User: My target is NrdH-redoxin, from the Nitrospinae/Tectomicrobia group.

Target sequence: MPPTLVLYTRRECRLCEEAKAQLRAQFPRLPVEEVDVDADPALAARHGVEVPVAFLGGVKAFKYRLDPARLRRLLAGG

Starting nanobody: QVQLVESGGGLVQPGRSLRLSCAASGYTVRYYEMAWYRQAPGKQRELVASIYPKGHTEYADSVKGRFTISRDNGKNTVYLQMNSLKPEDTAVYYCNVGPDSYWGQGTQVTVSS

Modelled complex:
């Protein structure tokens, strides 16, 4: 079972929408859980200027723009 | 100001149960992948179970069907229910929050006759 990518985003974020579209296109079978950083003030304070940011198994997969090569390596176990 | 405190470990006989707790501060557990890892003497730390922000869970094959990860968002606490314990489960158990390298001090679980 593939791990789930946790993607931190916010509303009205062009880079977030681009990253989501690229993930759907290039990694269509990868489960993605999107977390809206504006749902909680502490979450917004921690991540608000660094969206989108994505983690796979606790390891940062990318920040701002999808890095397909790195994400493929993380999914392959290294 | 981030702190993870594991508790609930102990010495138990094979086949018994334990419930571990991880009280978190500085992070709202609801929004992060939370995980339990374990490390036996002389071995590498290994992932035991994860819980994701929307509640999806994942388990190592060695514990599937015996262990259950859960959380109480109101108490900001993550749990590991460990049933049908085996001597092979003997290890220090650690709680981890996904985005950063924050780890608790660990809690010892010893399963022995």

Where does the binder sit?

Expert: It covers target strands bearing Val6, Tyr8, Glu33, Val35 and Phe55, helical residues including Leu43 and Arg46, and nearby loops. Numbering is sequential along each chain, with no antibody scheme. All structures and outcomes here are computed, and none is measured.

User: Binder Gly98 grazes target Gly58, and binder Asp100 forms a salt bridge with target Arg46. Good or bad for binding: G98F with D100E?

Expert: Bad, by prediction, so the starting design remains the parent. No reliable pose emerges to show which CDR3 mutation is responsible.

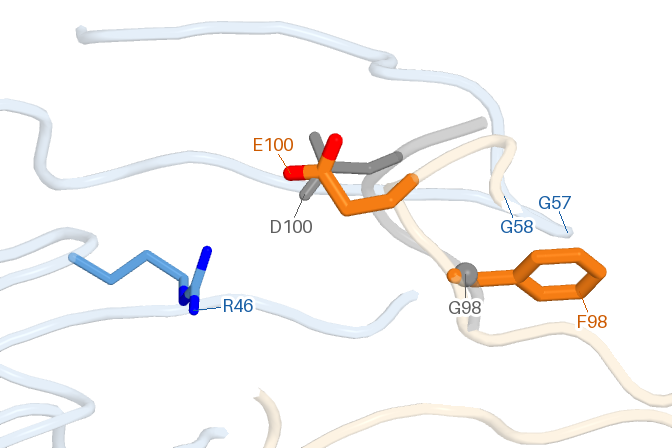
G98F and D100E near target Arg46, Gly57 and Gly58, with old side chains gray, new ones orange and target residues blue. Dashes in these pictures mark polar contacts in a single prediction; a bond that most other predictions lack is treated as absent in the text.

User: Binder Tyr52, in CDR2, rests against target Thr4 and Val6. Is Y52M with G98D a weaker or stronger partner?

Expert: Much weaker, the predictions suggest, with no dependable pose. Losing the ring's broad surface may hurt, though the added charge could too.

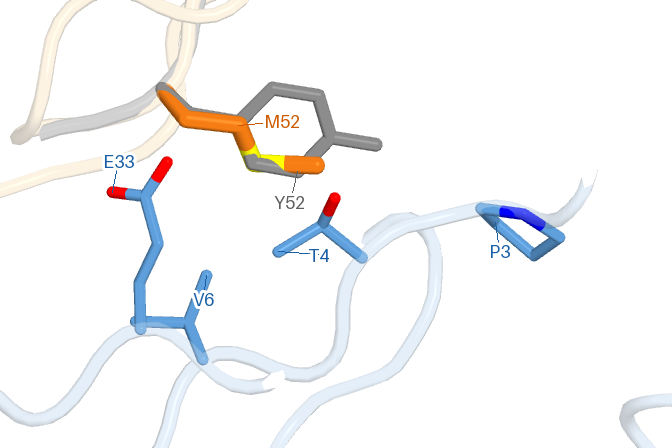
Y52M overlaid on the parent's pose, near target Thr4, Val6 and Glu33.

User: Binder Tyr31 lies against target Val35, Ala39, Asp40 and Leu43, and binder Lys54 against target Glu33. Could you check whether Y31I with K54P gives a stronger partner than the parent?

Expert: No, a far weaker one is predicted, its placement uncertain. The old residues make backbone hydrogen bonds to target Tyr8 and Glu33, respectively. Proline may disrupt the latter, and isoleucine may cover less surface than tyrosine.

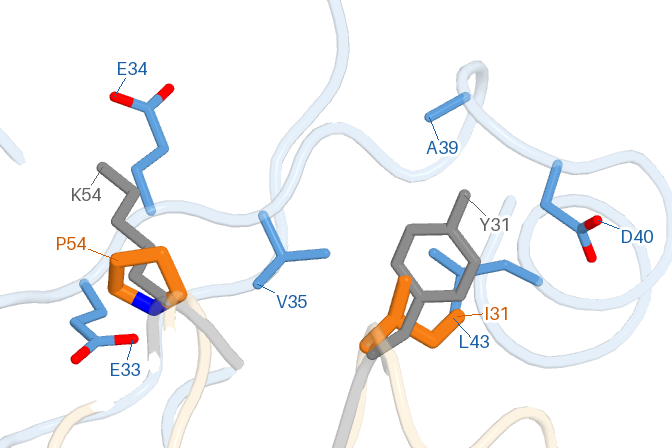
Y31I and K54P overlaid on the parent's pose, near target Glu33, Val35 and Leu43.

User: The binder's own Glu33 touches target Gly57 and hydrogen-bonds to the backbone of target Gly58. Is E33D with Y31T good or bad for binding?

Expert: Very bad, as modelled. Without a trustworthy pose, I can only infer that these shorter CDR1 side chains may not reach their partners.

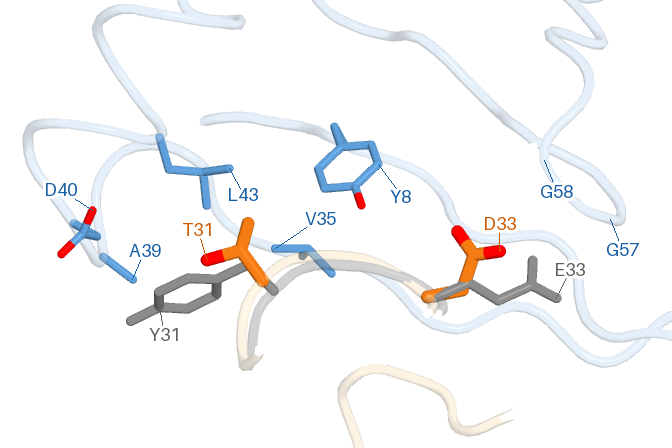
Y31T and E33D overlaid on the parent's pose, near target Val35, Leu43 and Gly58.

User: Binder Glu58 skims target Pro2, Pro3 and Thr4, while binder Gly98 hardly meets the target. Does E58A with G98H make a weaker or stronger partner?

Expert: Stronger, by prediction, and this becomes the parent. Binder His98 lies against target Gly57 and Gly58, hydrogen-bonding to the latter's backbone, while binder Ala58 makes no consistent contact. Filling space beside the glycines plausibly helps, but so might removing the glutamate.

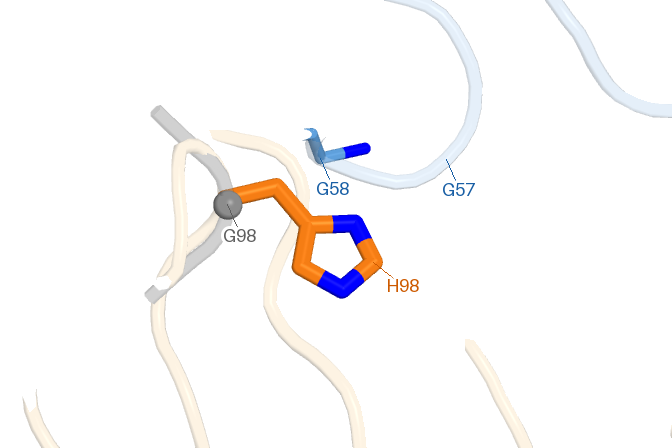
G98H beside target Gly57 and Gly58.

User: Binder Tyr52 now also touches target Glu33 and hydrogen-bonds to target Thr4's backbone, while binder Asp100 has no lasting contact. Does Y52H with D100E give a stronger partner?

Expert: No, a far weaker one is expected. The pose is unresolved, though histidine may be too small and polar to replace tyrosine against the strand.

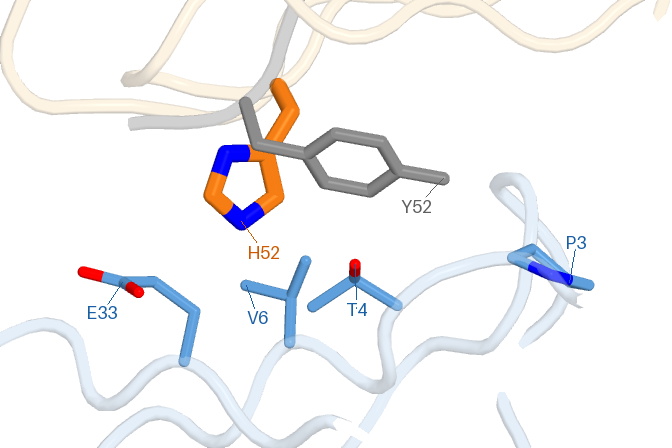
Y52H near target Thr4, Val6 and Glu33.

User: Binder Thr28 brushes target Asp40, and binder Glu33 now only grazes target Val6, Gly57 and Gly58. Good or bad: T28L with E33D?

Expert: Very bad, in the predictions, with no settled pose. Both variants containing E33D fare poorly, casting suspicion on it without isolating it.

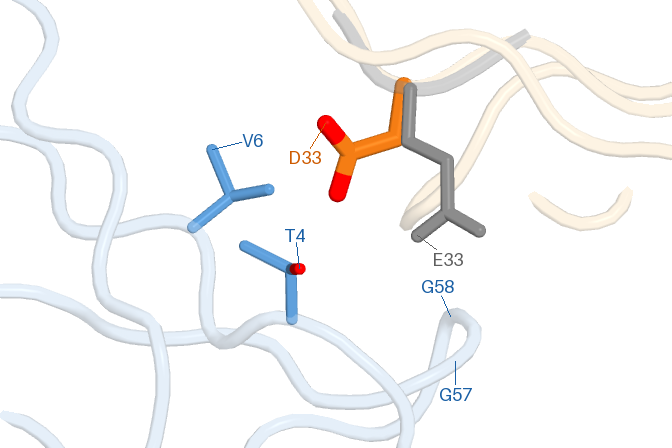
E33D overlaid on the parent's pose, near target Val6, Gly57 and Gly58.

User: Binder Pro53 sits on target Val6 and Val35, and binder His98 on the target's glycine pair. Is P53A with H98N weaker or stronger?

Expert: Much weaker, as computed, and it cannot be placed reliably. Proline may both stiffen CDR2 and suit the nonpolar valines, but the lost histidine could matter too.

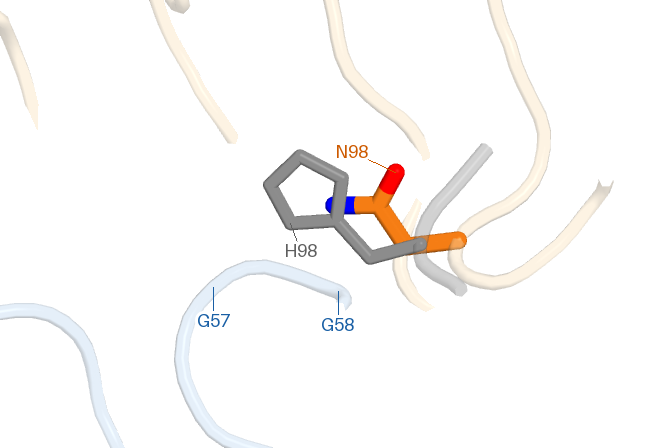
H98N beside target Gly57 and Gly58.

User: Binder Tyr31 still covers the patch around target Leu43, and binder His56 just reaches target Glu33. Could you check whether Y31F with H56R gives a stronger partner?

Expert: Yes, a stronger one is predicted, and both mutations carry forward. Binder Phe31 keeps tyrosine's contacts, including the backbone bond, so the hydroxyl seems dispensable. Binder Arg56 reaches target Thr4 and Pro31, perhaps usefully widening the interface.

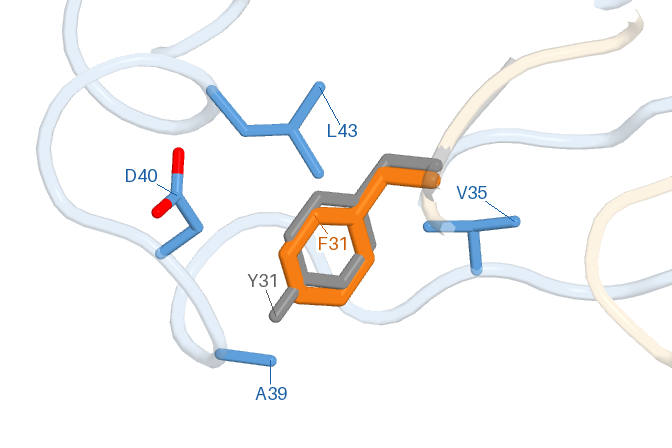
Y31F among target Val35, Ala39, Asp40 and Leu43.

User: Binder Ala58 now rests on target Pro2, and binder Asp100 grazes target Arg46. Good or bad for binding: A58E with D100Y?

Expert: Bad, as modelled. Binder Glu58 touches target Met1 and Pro3 and hydrogen-bonds to target Thr4, while binder Tyr100 hydrogen-bonds to target His47. However, binder framework residue Leu47 leaves target Met1, and binder His98 loses its hydrogen bond. Those losses may outweigh the gains.

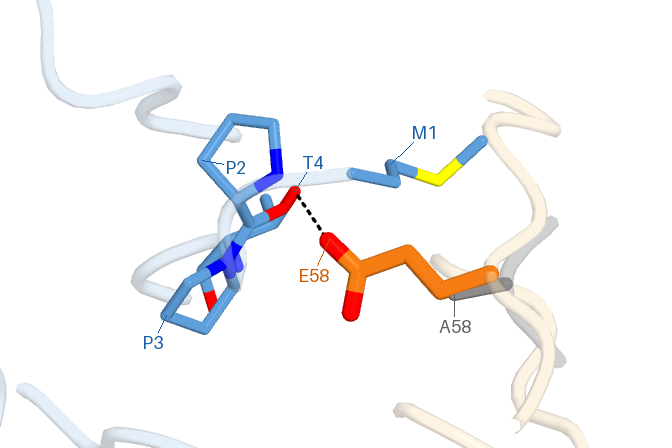
A58E near target Met1, Pro2, Pro3 and Thr4.

User: Binder Tyr27, like Asp100, only brushes target Arg46. Is Y27I with D100H a weaker or stronger partner?

Expert: Neither, by prediction, so the parent stays. Both new residues remain at the fringe, which may explain the tie, although binder His98 again loses its hydrogen bond.

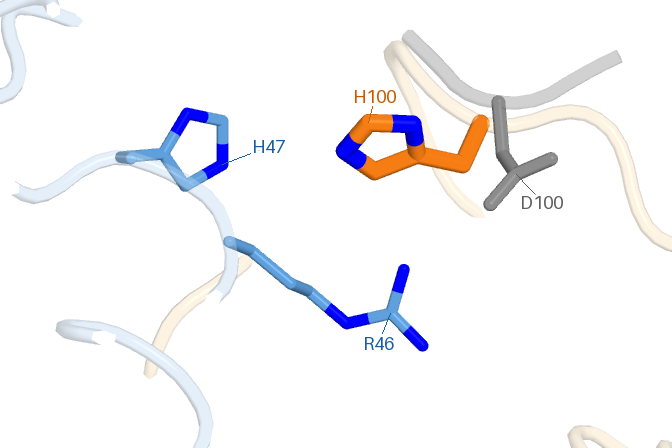
D100H near target Arg46 and His47.

User: Binder Lys54 holds target Glu33 through a backbone bond, and binder His98 bonds to target Gly58. Does K54R with H98L give a stronger partner than the parent?

Expert: Yes, a stronger one is computed, making this the new parent. Binder Arg54 preserves lysine's contacts, and binder Leu98 rests on target Gly58 without a hydrogen bond. That bond seems unnecessary, but the contacts do not explain the gain.

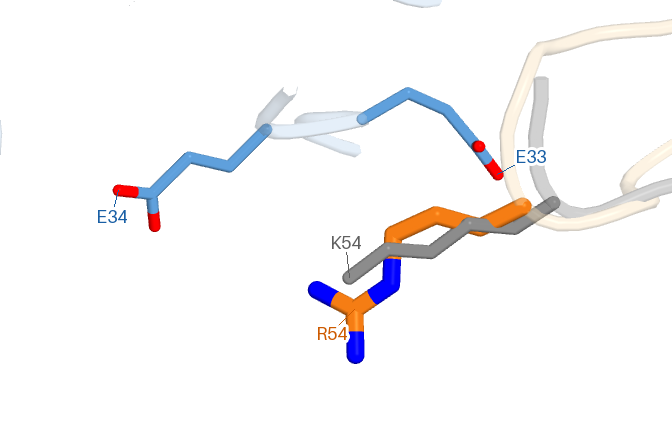
K54R beside target Glu33 and Glu34.

User: Binder Pro99 lies against target Phe55 and Gly58, while binder Tyr27 remains peripheral. Good or bad: Y27I with P99G?

Expert: Bad, the predictions say. Binder Gly99 merely grazes target Gly58, and packing on target Met1 and Pro2 is lost, though binder Tyr52 regains its hydrogen bond. Since Y27I was tolerated in another pairing, the small, flexible glycine is the likelier cause.

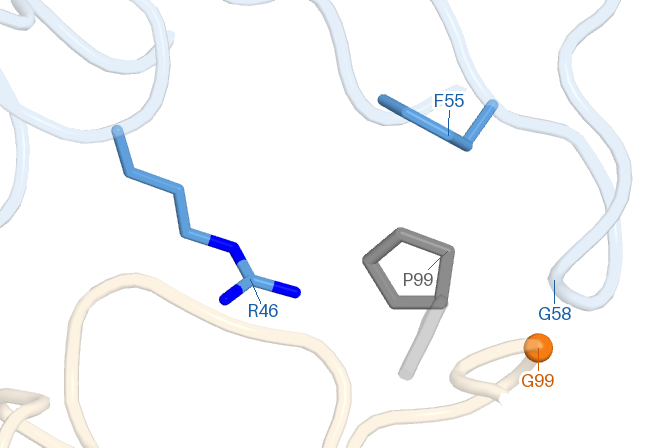
P99G near target Arg46, Phe55 and Gly58.

User: Binder Tyr32 leans on target Leu43 and Arg46, and binder Tyr59 skims target Met1 and Pro2. Is Y32M with Y59W weaker or stronger?

Expert: Far weaker, as modelled. Binder Met32 makes only glancing contact, while binder Trp59 settles on target Met1. Binder Thr28 gains a hydrogen bond to target Asp40, but binder Phe31 loses its backbone bond and binder Arg56 its packing. The bulky tryptophan may nudge these anchors out of place.

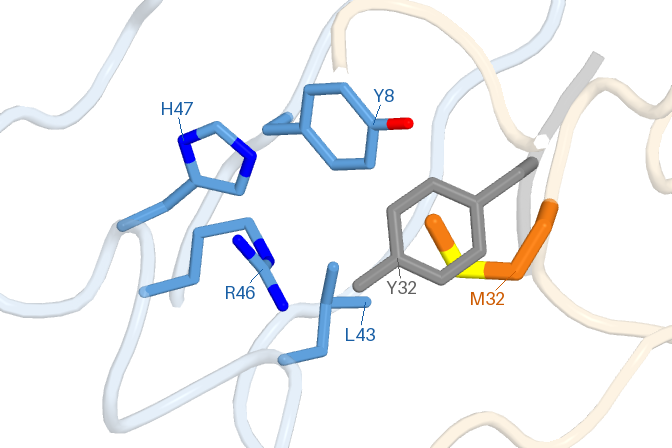
Y32M near target Tyr8, Leu43 and Arg46.

User: Binder Tyr27 and Tyr32 both border target Arg46. Could you check whether Y27M with Y32H gives a stronger partner?

Expert: No, an equivalent one is predicted, and the parent stays. Binder Met27 has no stable contact, and binder His32 only brushes target Tyr8 and Leu43, so neither tyrosine seems essential.

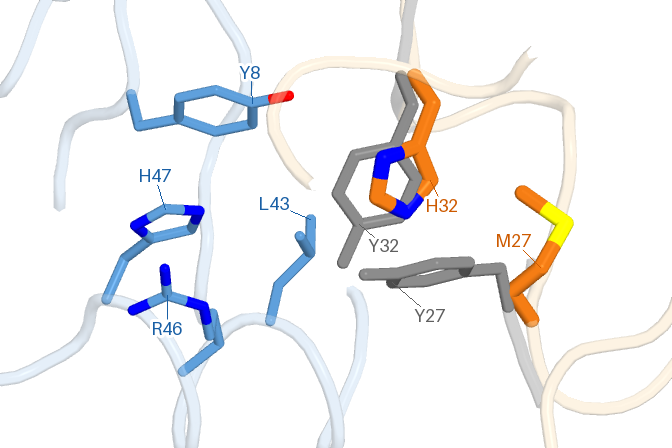
Y32H and Y27M near target Tyr8, Leu43 and Arg46.

User: Binder Tyr27 lightly touches target Arg46, as binder Glu33 does target Val6, Gly57 and Gly58. Good or bad for binding: Y27S with E33K?

Expert: Very bad, by prediction, with no credible pose. Position 27 has tolerated other changes, so I suspect the charge reversal, though such faint contacts do not show why.

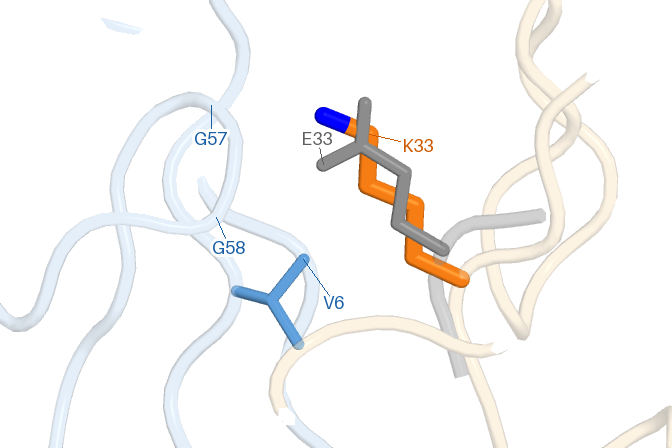
E33K near target Val6, Gly57 and Gly58.

User: With binder Pro99 on target Phe55 and Gly58, and binder Tyr27 at the rim, is Y27Q with P99W a weaker or stronger partner?

Expert: Much weaker, as computed. Binder Gln27 stays marginal, binder Trp99 reaches target Tyr8, Val37, His47, Val53 and Phe55, and binder Tyr32 engages target His47. Yet binder Arg56 and Ala58 lose their packing, so extra bulk on one side may lift the other.

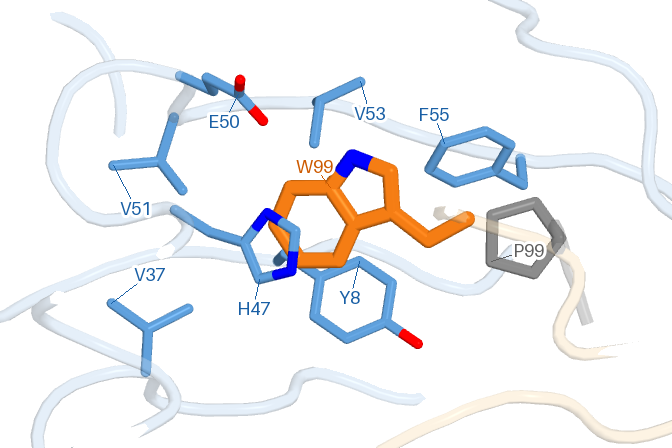
P99W among target Tyr8, Val37, His47, Val53 and Phe55.

User: Binder Phe31 covers target Val35, Ala39, Asp40 and Leu43, and binder Tyr52 covers target Thr4, Val6 and Glu33. Does F31M with Y52S give a stronger partner?

Expert: No, a weaker one is predicted. The pose shifts, with binder Met31 retaining only target Ala39 and Asp40, and binder Ser52 hydrogen-bonding to target Glu33. The binder's Tyr32 and Glu33 gain contacts, but its Leu47, Pro53 and Arg56 lose some. Together, the rings probably help set its orientation.

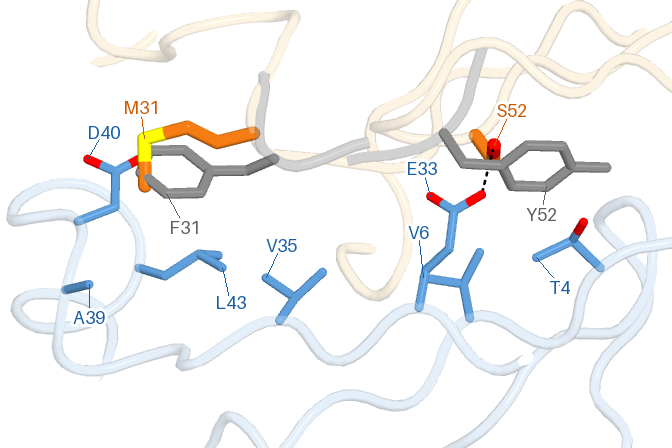
F31M and Y52S near target Val6, Glu33, Val35, Ala39 and Asp40.

User: Which design is best overall?

Expert: The one carrying Y31F, K54R, H56R, E58A and G98L relative to the start. It is predicted to be a far better binder, with moderate confidence in its interface.

Final sequence: QVQLVESGGGLVQPGRSLRLSCAASGYTVRFYEMAWYRQAPGKQRELVASIYPRGRTAYADSVKGRFTISRDNGKNTVYLQMNSLKPEDTAVYYCNVLPDSYWGQGTQVTVSS

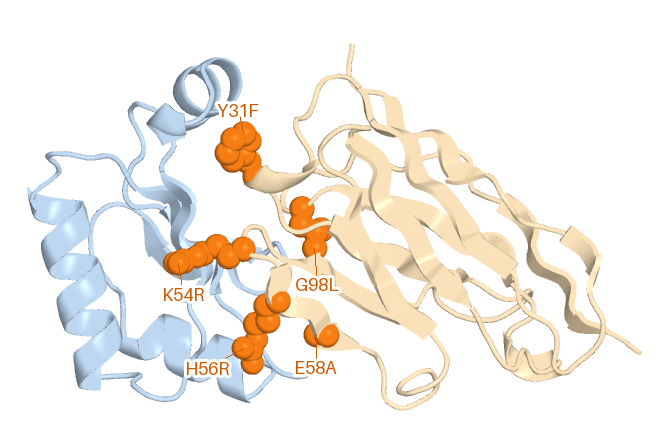
The final complex, with the target pale blue, the binder pale orange and side chains that differ from the start as orange spheres.

User: What does this target want from a binder?

Expert: The predictions favor aromatic rings at binder position 31, over target Val35 and Leu43, and at 52, over target Thr4 and Val6. They favor compact prolines at 53, against the target's valines, and at 99, against target Phe55. Backbone hydrogen bonds from binder positions 31 and 54 to target Tyr8 and Glu33 look worth preserving.

Around that core, the favored binder has arginines at 54 and 56, a small alanine at 58 against target Pro2, and leucine at 98 against target Gly58. Binder Leu47 meets target Met1, and binder Asp100 forms a salt bridge with target Arg46, though positions 100, 27 and 32 tolerate some substitutions.

The predictions discourage removing the core rings, shortening binder Glu33 or reversing its charge, and placing proline at 54, tryptophan at 59, or glycine or tryptophan at 99. Because mutations come in pairs, these individual preferences remain inferences. New contacts seem most useful when they leave the rest of the interface seated.